Mutating a nanobody against a ribosomal protein L23/L25 domain

The target was a eukaryotic ribosomal protein L23/L25 N-terminal domain-containing protein.

Target sequence: MKKIEDNDTLVFIVDRRANKQTIKAAVQDLYRVKVAKVNTLNCPRNVKKAYVKLPPDYDTIDVANRIGII

Starting nanobody, numbered sequentially rather than by an antibody scheme: QVQLQESGGGLVQAGGSLRLSCAASGITIRNKIMAWYRQTPGKQRERIAIIQPRGSADYVDSVKGRFTISRDDAKNTMYLQMNSLIPEDTAVYYCNLRDPQTILGEEFWGRGTQVTVSS

All structures and outcomes below were computed, not measured, and rest on evaluating each predicted interface.

1. The first variant combined P100K and I103L in the binder's CDR3. Pro100 had made a backbone hydrogen bond to target Tyr31, while Ile103 lay against target Phe12, Val27 and Tyr31 and paired its backbone with target Ile13. The result was a large predicted loss, leaving the starting design as the incumbent. No reliable binding mode emerged, and either mutation could have been responsible.

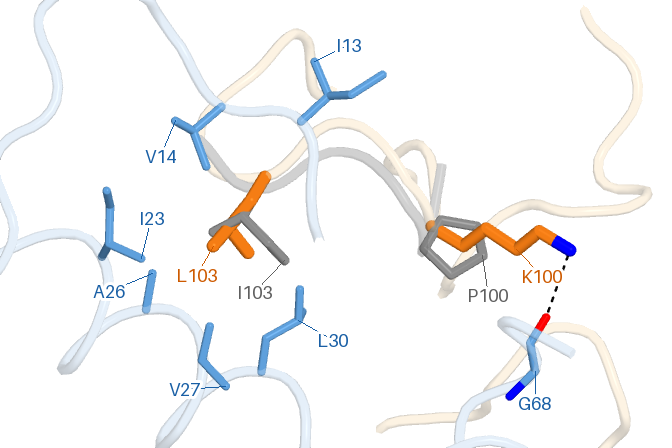
P100K and I103L near target Ile13, Val27 and Leu30, with old side chains gray, new ones orange and target residues blue. The close-ups each come from a single predicted structure, whose polar contacts are dashed; the text counts only contacts that most of the models share.

2. L104S replaced a CDR3 leucine that rested on the target helix at Thr22, Ile23 and Ala26. Predicted affinity was lower. Serine only grazed target Asp15, and binder Gln52 lost its packing on target Tyr31, although binder Ile103 reached target Val14. A small polar side chain probably left the largely nonpolar helix surface uncovered.

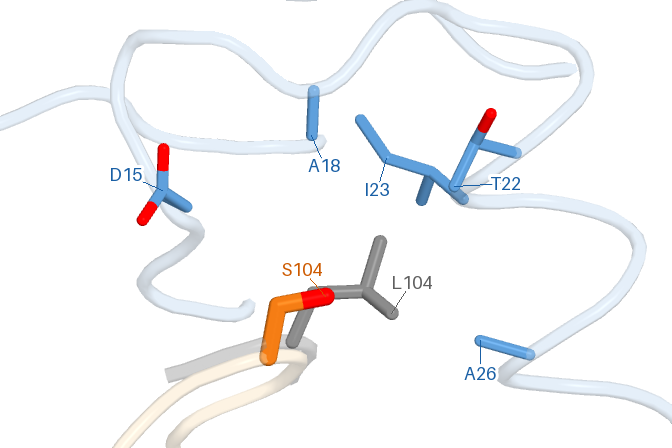
L104S with target Asp15, Thr22, Ile23 and Ala26.

3. P100V exchanged the proline whose backbone bonded to target Tyr31. This was expected to reduce affinity. Valine kept the bond and added packing against target Tyr31 and Ile69, while binder Gln101 gained contact with target Phe12 but lost its hydrogen bond to target Lys3. The contacts gave no clear explanation; proline's ring may have helped hold the loop in shape.

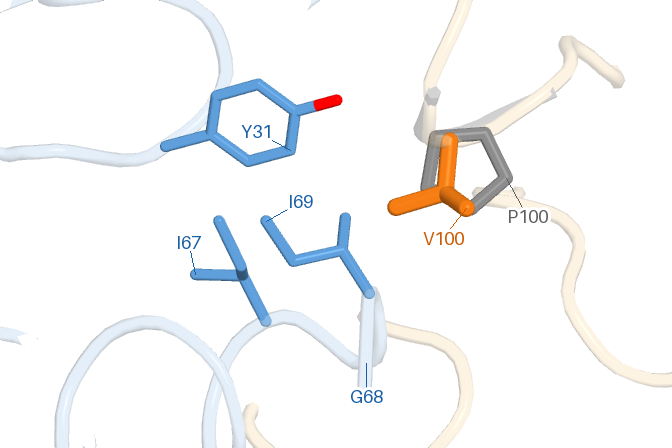
P100V with target Tyr31, Ile67, Gly68 and Ile69.

4. P100V was next paired with L104Y, altering both the residue bonded to target Tyr31 and the leucine on target Thr22, Ile23 and Ala26. The variant was expected to be a weaker binder. Tyr104 touched target Asp15, Ala18, Thr22 and Ala26 and hydrogen-bonded to the Thr22 backbone, but missed Ile23. Binder Ile103 also traded target Val27 for Val14. Since P100V had been unfavorable alone, the tyrosine's share was unclear.

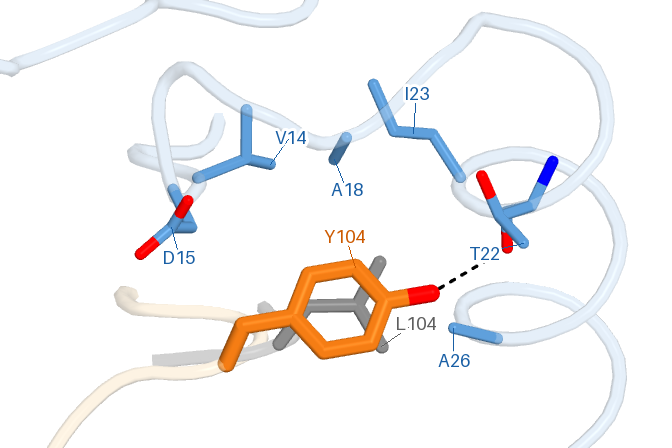
L104Y with target Asp15, Ala18, Thr22, Ile23 and Ala26.

5. P53A shortened a CDR2 residue lying on target Ile67 and Gly68, and I103D replaced the isoleucine beside target Phe12, Val27 and Tyr31. Together they were computed to be highly unfavorable. The nanobody could not be placed with confidence. Burying a carboxylate among nonpolar groups is costly, which made Asp103 a plausible cause, though it was not tested separately.

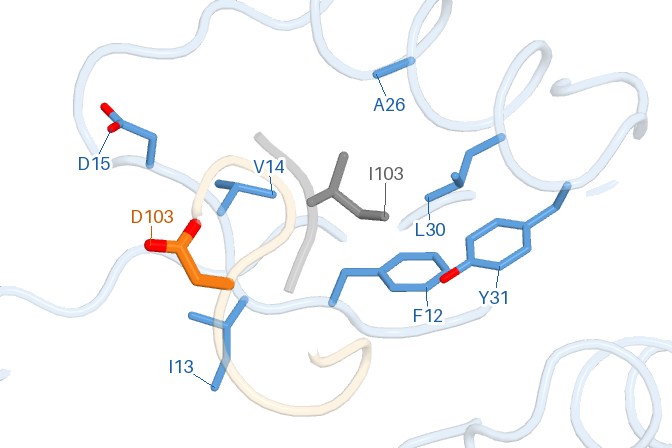
I103D, overlaid on the earlier design's pose, near target Phe12, Leu30 and Tyr31.

6. D58N neutralized a CDR2 aspartate that formed a salt bridge with target Arg32, and P100N replaced the proline bonded to target Tyr31. The pair gave a predicted loss. Asn58 still touched Arg32, but without the salt bridge. Asn100 added hydrogen bonds to the backbone of target Ile67 and Gly68, while binder Gln101 lost target Met1 and Val11, and binder Leu104 lost target Ile23. The new bonds apparently did not make up for these losses.

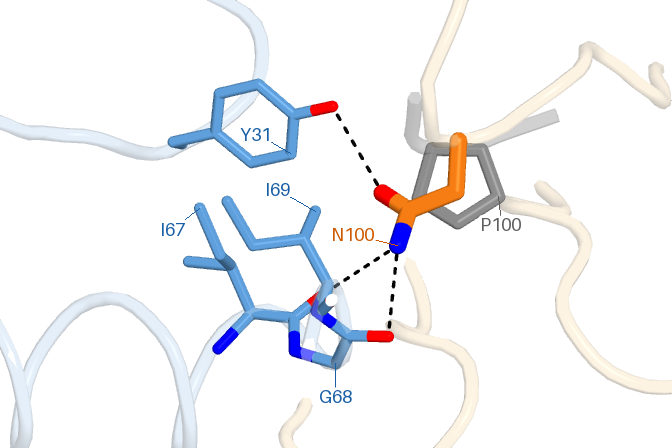
P100N with target Tyr31, Ile67, Gly68 and Ile69.

7. R54E and D58G changed two charged CDR2 residues. Arg54 had hydrogen-bonded to the backbone of target Ile70, and Asp58 had paired with target Arg32. Predicted affinity was much lower. Glu54 lay against target Arg66 and Gly58 scarcely reached Arg32, so both polar links were gone. Their combined removal was a likely cause, though glycine may also have loosened the binder's backbone.

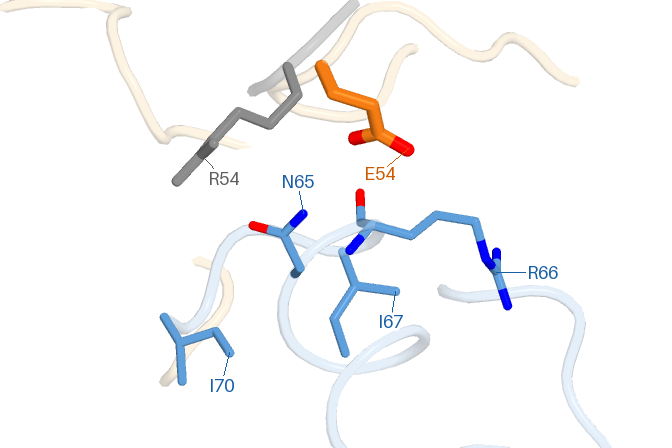
R54E with target Asn65, Arg66, Ile67 and Ile70.

8. I33K put lysine in place of a CDR1 isoleucine that contacted target Leu30 and Tyr31. It was expected to reduce affinity sharply. The prediction yielded no dependable complex, perhaps because a long, charged side chain was poorly accommodated against this hydrophobic part of the helix.

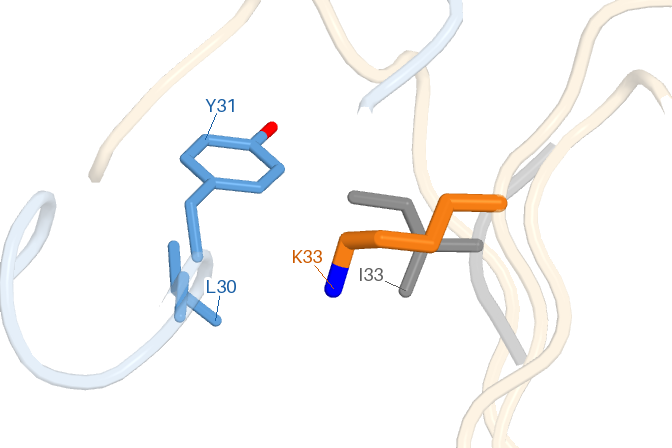
I33K with target Leu30 and Tyr31.

9. I33V trimmed the same isoleucine beside target Leu30 and Tyr31, and A57T changed a CDR2 alanine with no consistent target contact. This brought a predicted gain, and the variant became the incumbent. Val33 only brushed the two target residues, Thr57 made no lasting contact, and binder Gln101 lost its hydrogen bond to target Lys3. These contacts did not explain the gain, and neither mutation could be credited alone.

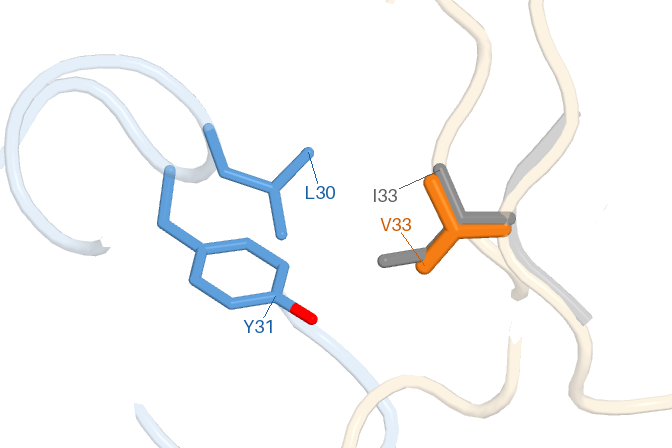
I33V with target Leu30 and Tyr31.

10. P53N and I103T introduced polar groups where the binder had met target Ile67 and Gly68, and target Phe12, Val27 and Tyr31, respectively. The variant was expected to be a far weaker binder. Its position on the target was unresolved. Threonine retains isoleucine's branching near the backbone, but its hydroxyl may have been unsuited to these nonpolar neighbors; Asn53 could also have contributed.

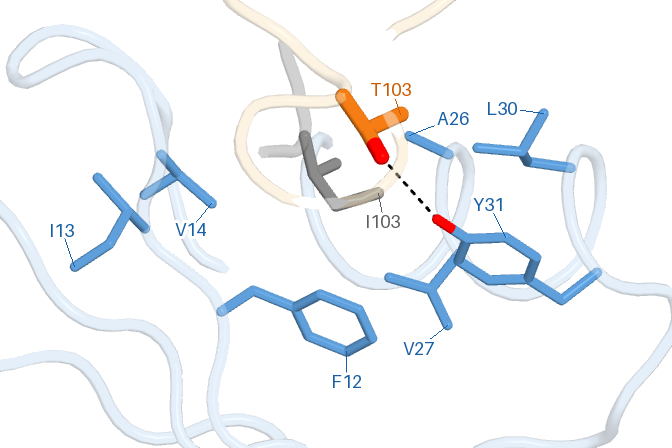
I103T with target Phe12, Ile13, Val27 and Tyr31.

11. Q101M replaced a CDR3 glutamine that touched target Met1 and Lys3, hydrogen-bonded to the backbone of target Val11, and paired its own backbone with target Ile13. The mutation was computed to be unfavorable. Methionine kept the backbone pairing and lay against target Met1, Lys3 and Ile69, but the Val11 bond disappeared. The edge of the target's strand probably favored an amide able to satisfy its polar backbone.

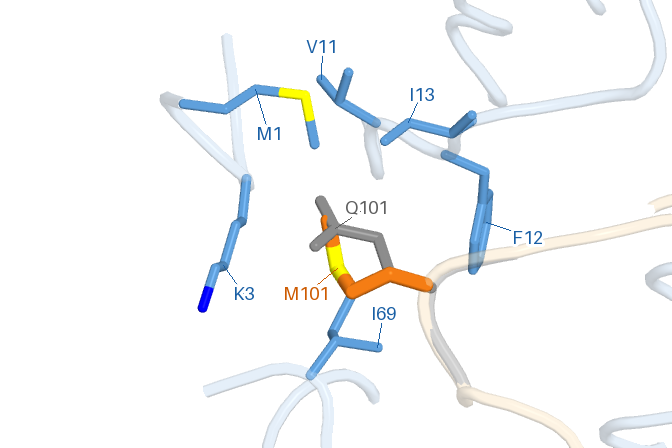
Q101M with target Met1, Lys3, Val11, Ile13 and Ile69.

12. L104D substituted aspartate for the leucine covering target Thr22, Ile23 and Ala26. A large predicted loss followed. No trustworthy arrangement of the two proteins was found. The short, charged side chain would have covered the helix poorly, and nearby target Asp15 may have repelled it.

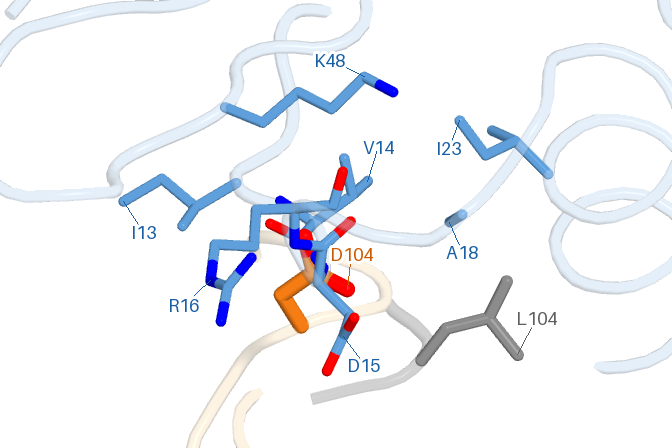
L104D, overlaid on the earlier design's pose, near target Asp15, Ala18 and Ile23.

13. T102V and I103V changed adjacent CDR3 residues. Thr102 had only skimmed target Ile13, whereas Ile103 paired with its backbone and contacted target Phe12, Val27 and Tyr31. The combination was expected to enhance affinity and became the incumbent. Val102 remained peripheral, and Val103 kept all but the Tyr31 contact. Binder Leu104 gained a backbone hydrogen bond with target Asp15. Valine favors extended conformations, so the pair may have helped CDR3 align with the target's strand, though their separate effects were unknown.

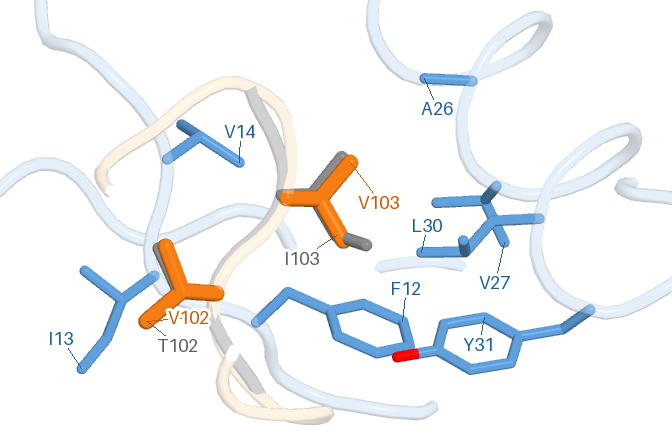
T102V and I103V with target Phe12, Ile13, Val27 and Tyr31.

14. L104G removed the side chain that now lay on target Ala18, Thr22, Ile23 and Ala26, at a position whose backbone bonded to target Asp15. Predicted affinity was far lower, and the binding mode became uncertain. Glycine presumably gave up the hydrophobic anchor while making the loop more flexible.

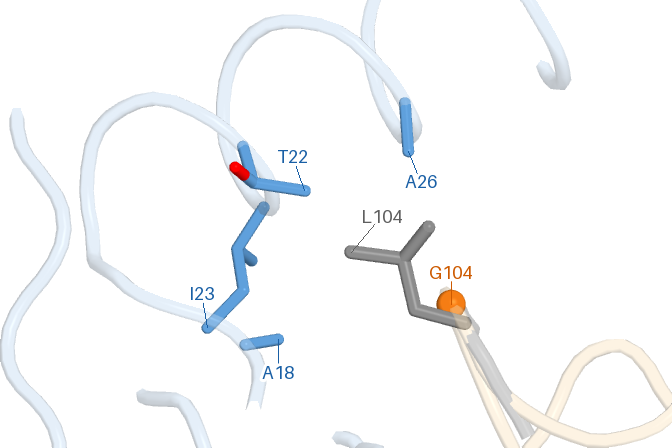
L104G with target Ala18, Thr22, Ile23 and Ala26.

15. P53W enlarged the residue on target Ile67 and Gly68, while Q101R replaced the glutamine that touched target Met1 and Lys3 and bonded to the target's Val11 backbone. The variant was expected to be a weaker binder. Trp53 retained only Gly68. Arg101 kept the backbone pairing with target Ile13 but lost the Val11 bond and brought a positive charge close to Lys3. Repulsion and the missing bond may have outweighed new CDR2 contacts with target Asn65 and Arg66, although the tryptophan's role was not isolated.

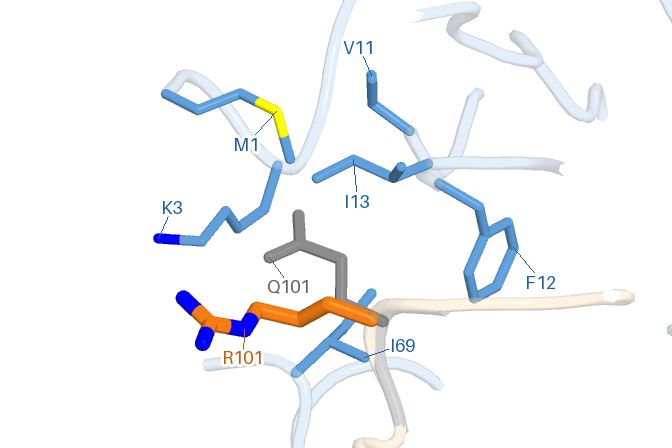
Q101R with target Met1, Lys3, Val11 and Ile13.

16. L104Y was tried by itself, replacing the leucine against target Ala18, Thr22, Ile23 and Ala26. It was computed to be strongly unfavorable. Tyrosine kept the backbone bond to target Asp15 and lay on Asp15, Ala18 and Thr22, but no longer engaged Ile23 or Ala26. The broad, rigid ring seemed unable to settle against the helix as leucine had, suggesting that shape mattered as well as hydrophobicity.

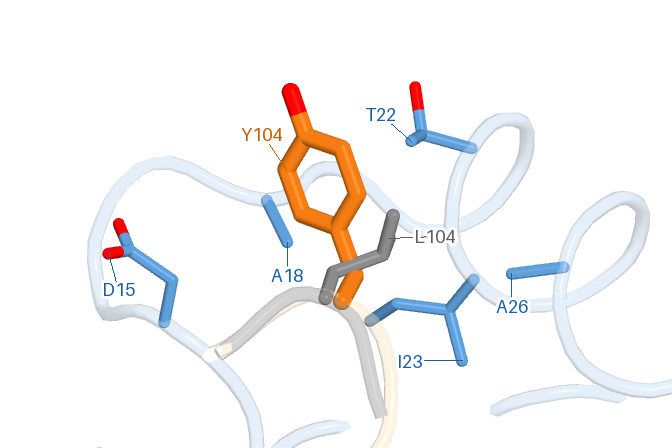
L104Y with target Asp15, Ala18, Thr22, Ile23 and Ala26.

17. Q52L replaced a CDR2 glutamine that hydrogen-bonded to the backbone of target Leu30 and touched target Tyr31. Predicted affinity was higher, making this variant the incumbent. Leucine gave up the bond and packed against target Tyr31 and Arg66. Binder Ser56 also reached Arg66, and binder Pro100 reached target Ile67. Better nonpolar packing probably outweighed both the lost bond and the closer approach of binder Arg47 to the like-charged target Arg32.

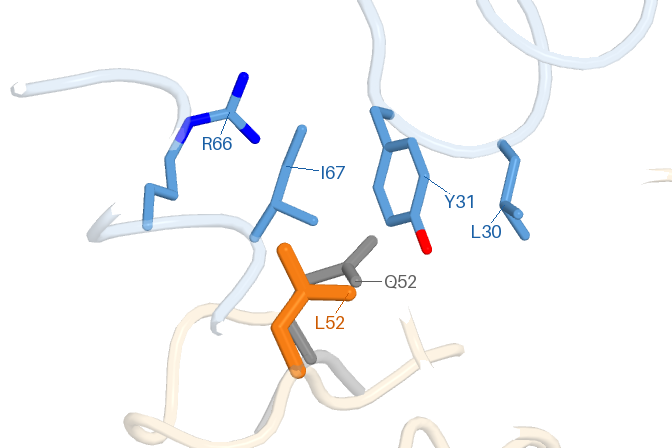
Q52L with target Leu30, Tyr31, Arg66 and Ile67.

18. Q101V and V103P altered the two residues whose backbones paired with target Ile13. Gln101 had also bonded to target Val11 and touched target Met1, Lys3 and Ile69, while Val103 lay on target Phe12, Ala26 and Val27. The outcome was a large predicted loss. Val101 lost Val11 and Met1, Pro103 retained only Phe12, and binder Leu104 lost its backbone bond to target Asp15. Proline lacks a backbone NH and probably interrupted the strand pairing, although Q101V may have shared the blame.

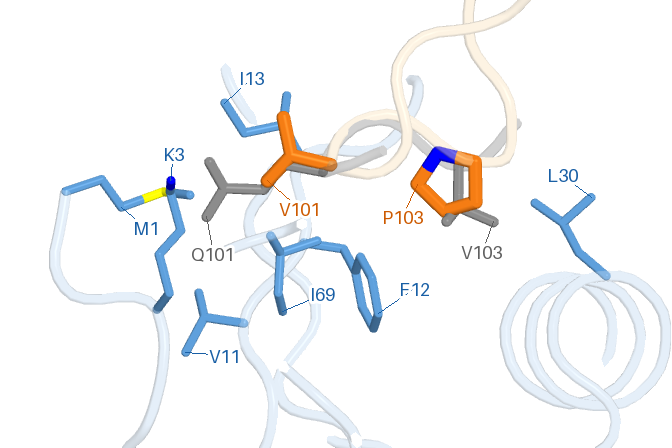
Q101V and V103P with target Lys3, Val11, Phe12 and Ile13.

The best design overall was variant 17, carrying I33V, Q52L, A57T, T102V and I103V. Its interface was modelled with confidence, and its predicted affinity was much higher than that of the starting nanobody.

Final sequence: QVQLQESGGGLVQAGGSLRLSCAASGITIRNKVMAWYRQTPGKQRERIAIILPRGSTDYVDSVKGRFTISRDDAKNTMYLQMNSLIPEDTAVYYCNLRDPQVVLGEEFWGRGTQVTVSS

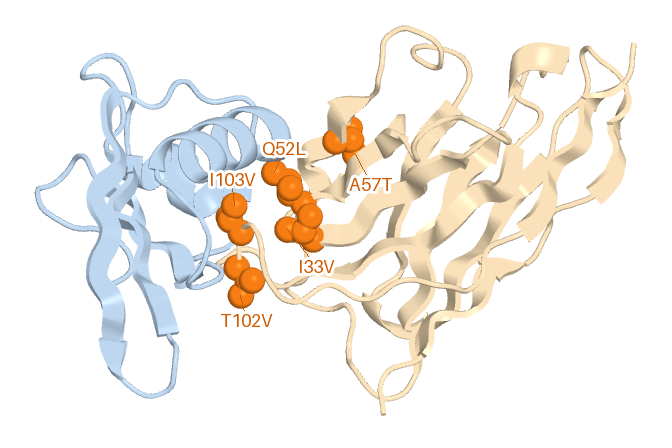
The final complex, with the target pale blue, the binder pale orange and side chains that differ from the start as orange spheres.

The predictions favored a CDR3 running along the target's strand, with backbone bonds from binder positions 101 and 103 to target Ile13 and from 104 to target Asp15. Position 101 preferred glutamine, whose amide reached the target's Val11 backbone. Position 103 suited a compact nonpolar residue against target Phe12, Ala26 and Val27, with valine succeeding alongside Val102. At 104, leucine on target Thr22, Ile23 and Ala26 surpassed every replacement tried, and proline remained the choice at 100.

Around target Leu30, Tyr31 and Arg66 to Gly68, the models favored modest hydrophobic side chains: Val33, Ile50, Leu52 and Pro53 of the binder. Polar links completed the interface, with salt bridges from binder Arg47 to target Asp29 and binder Asp58 to target Arg32, and hydrogen bonds from binder Arg54 to target Asn65 and Ile70.

The predictions argued against lysine at binder position 33 and against tiny, polar or bulky aromatic residues at 104. On the weaker evidence of paired mutations, they also disfavored polar residues, leucine or proline at 103, positive charge near target Lys3, and removal of the Arg32 salt bridge.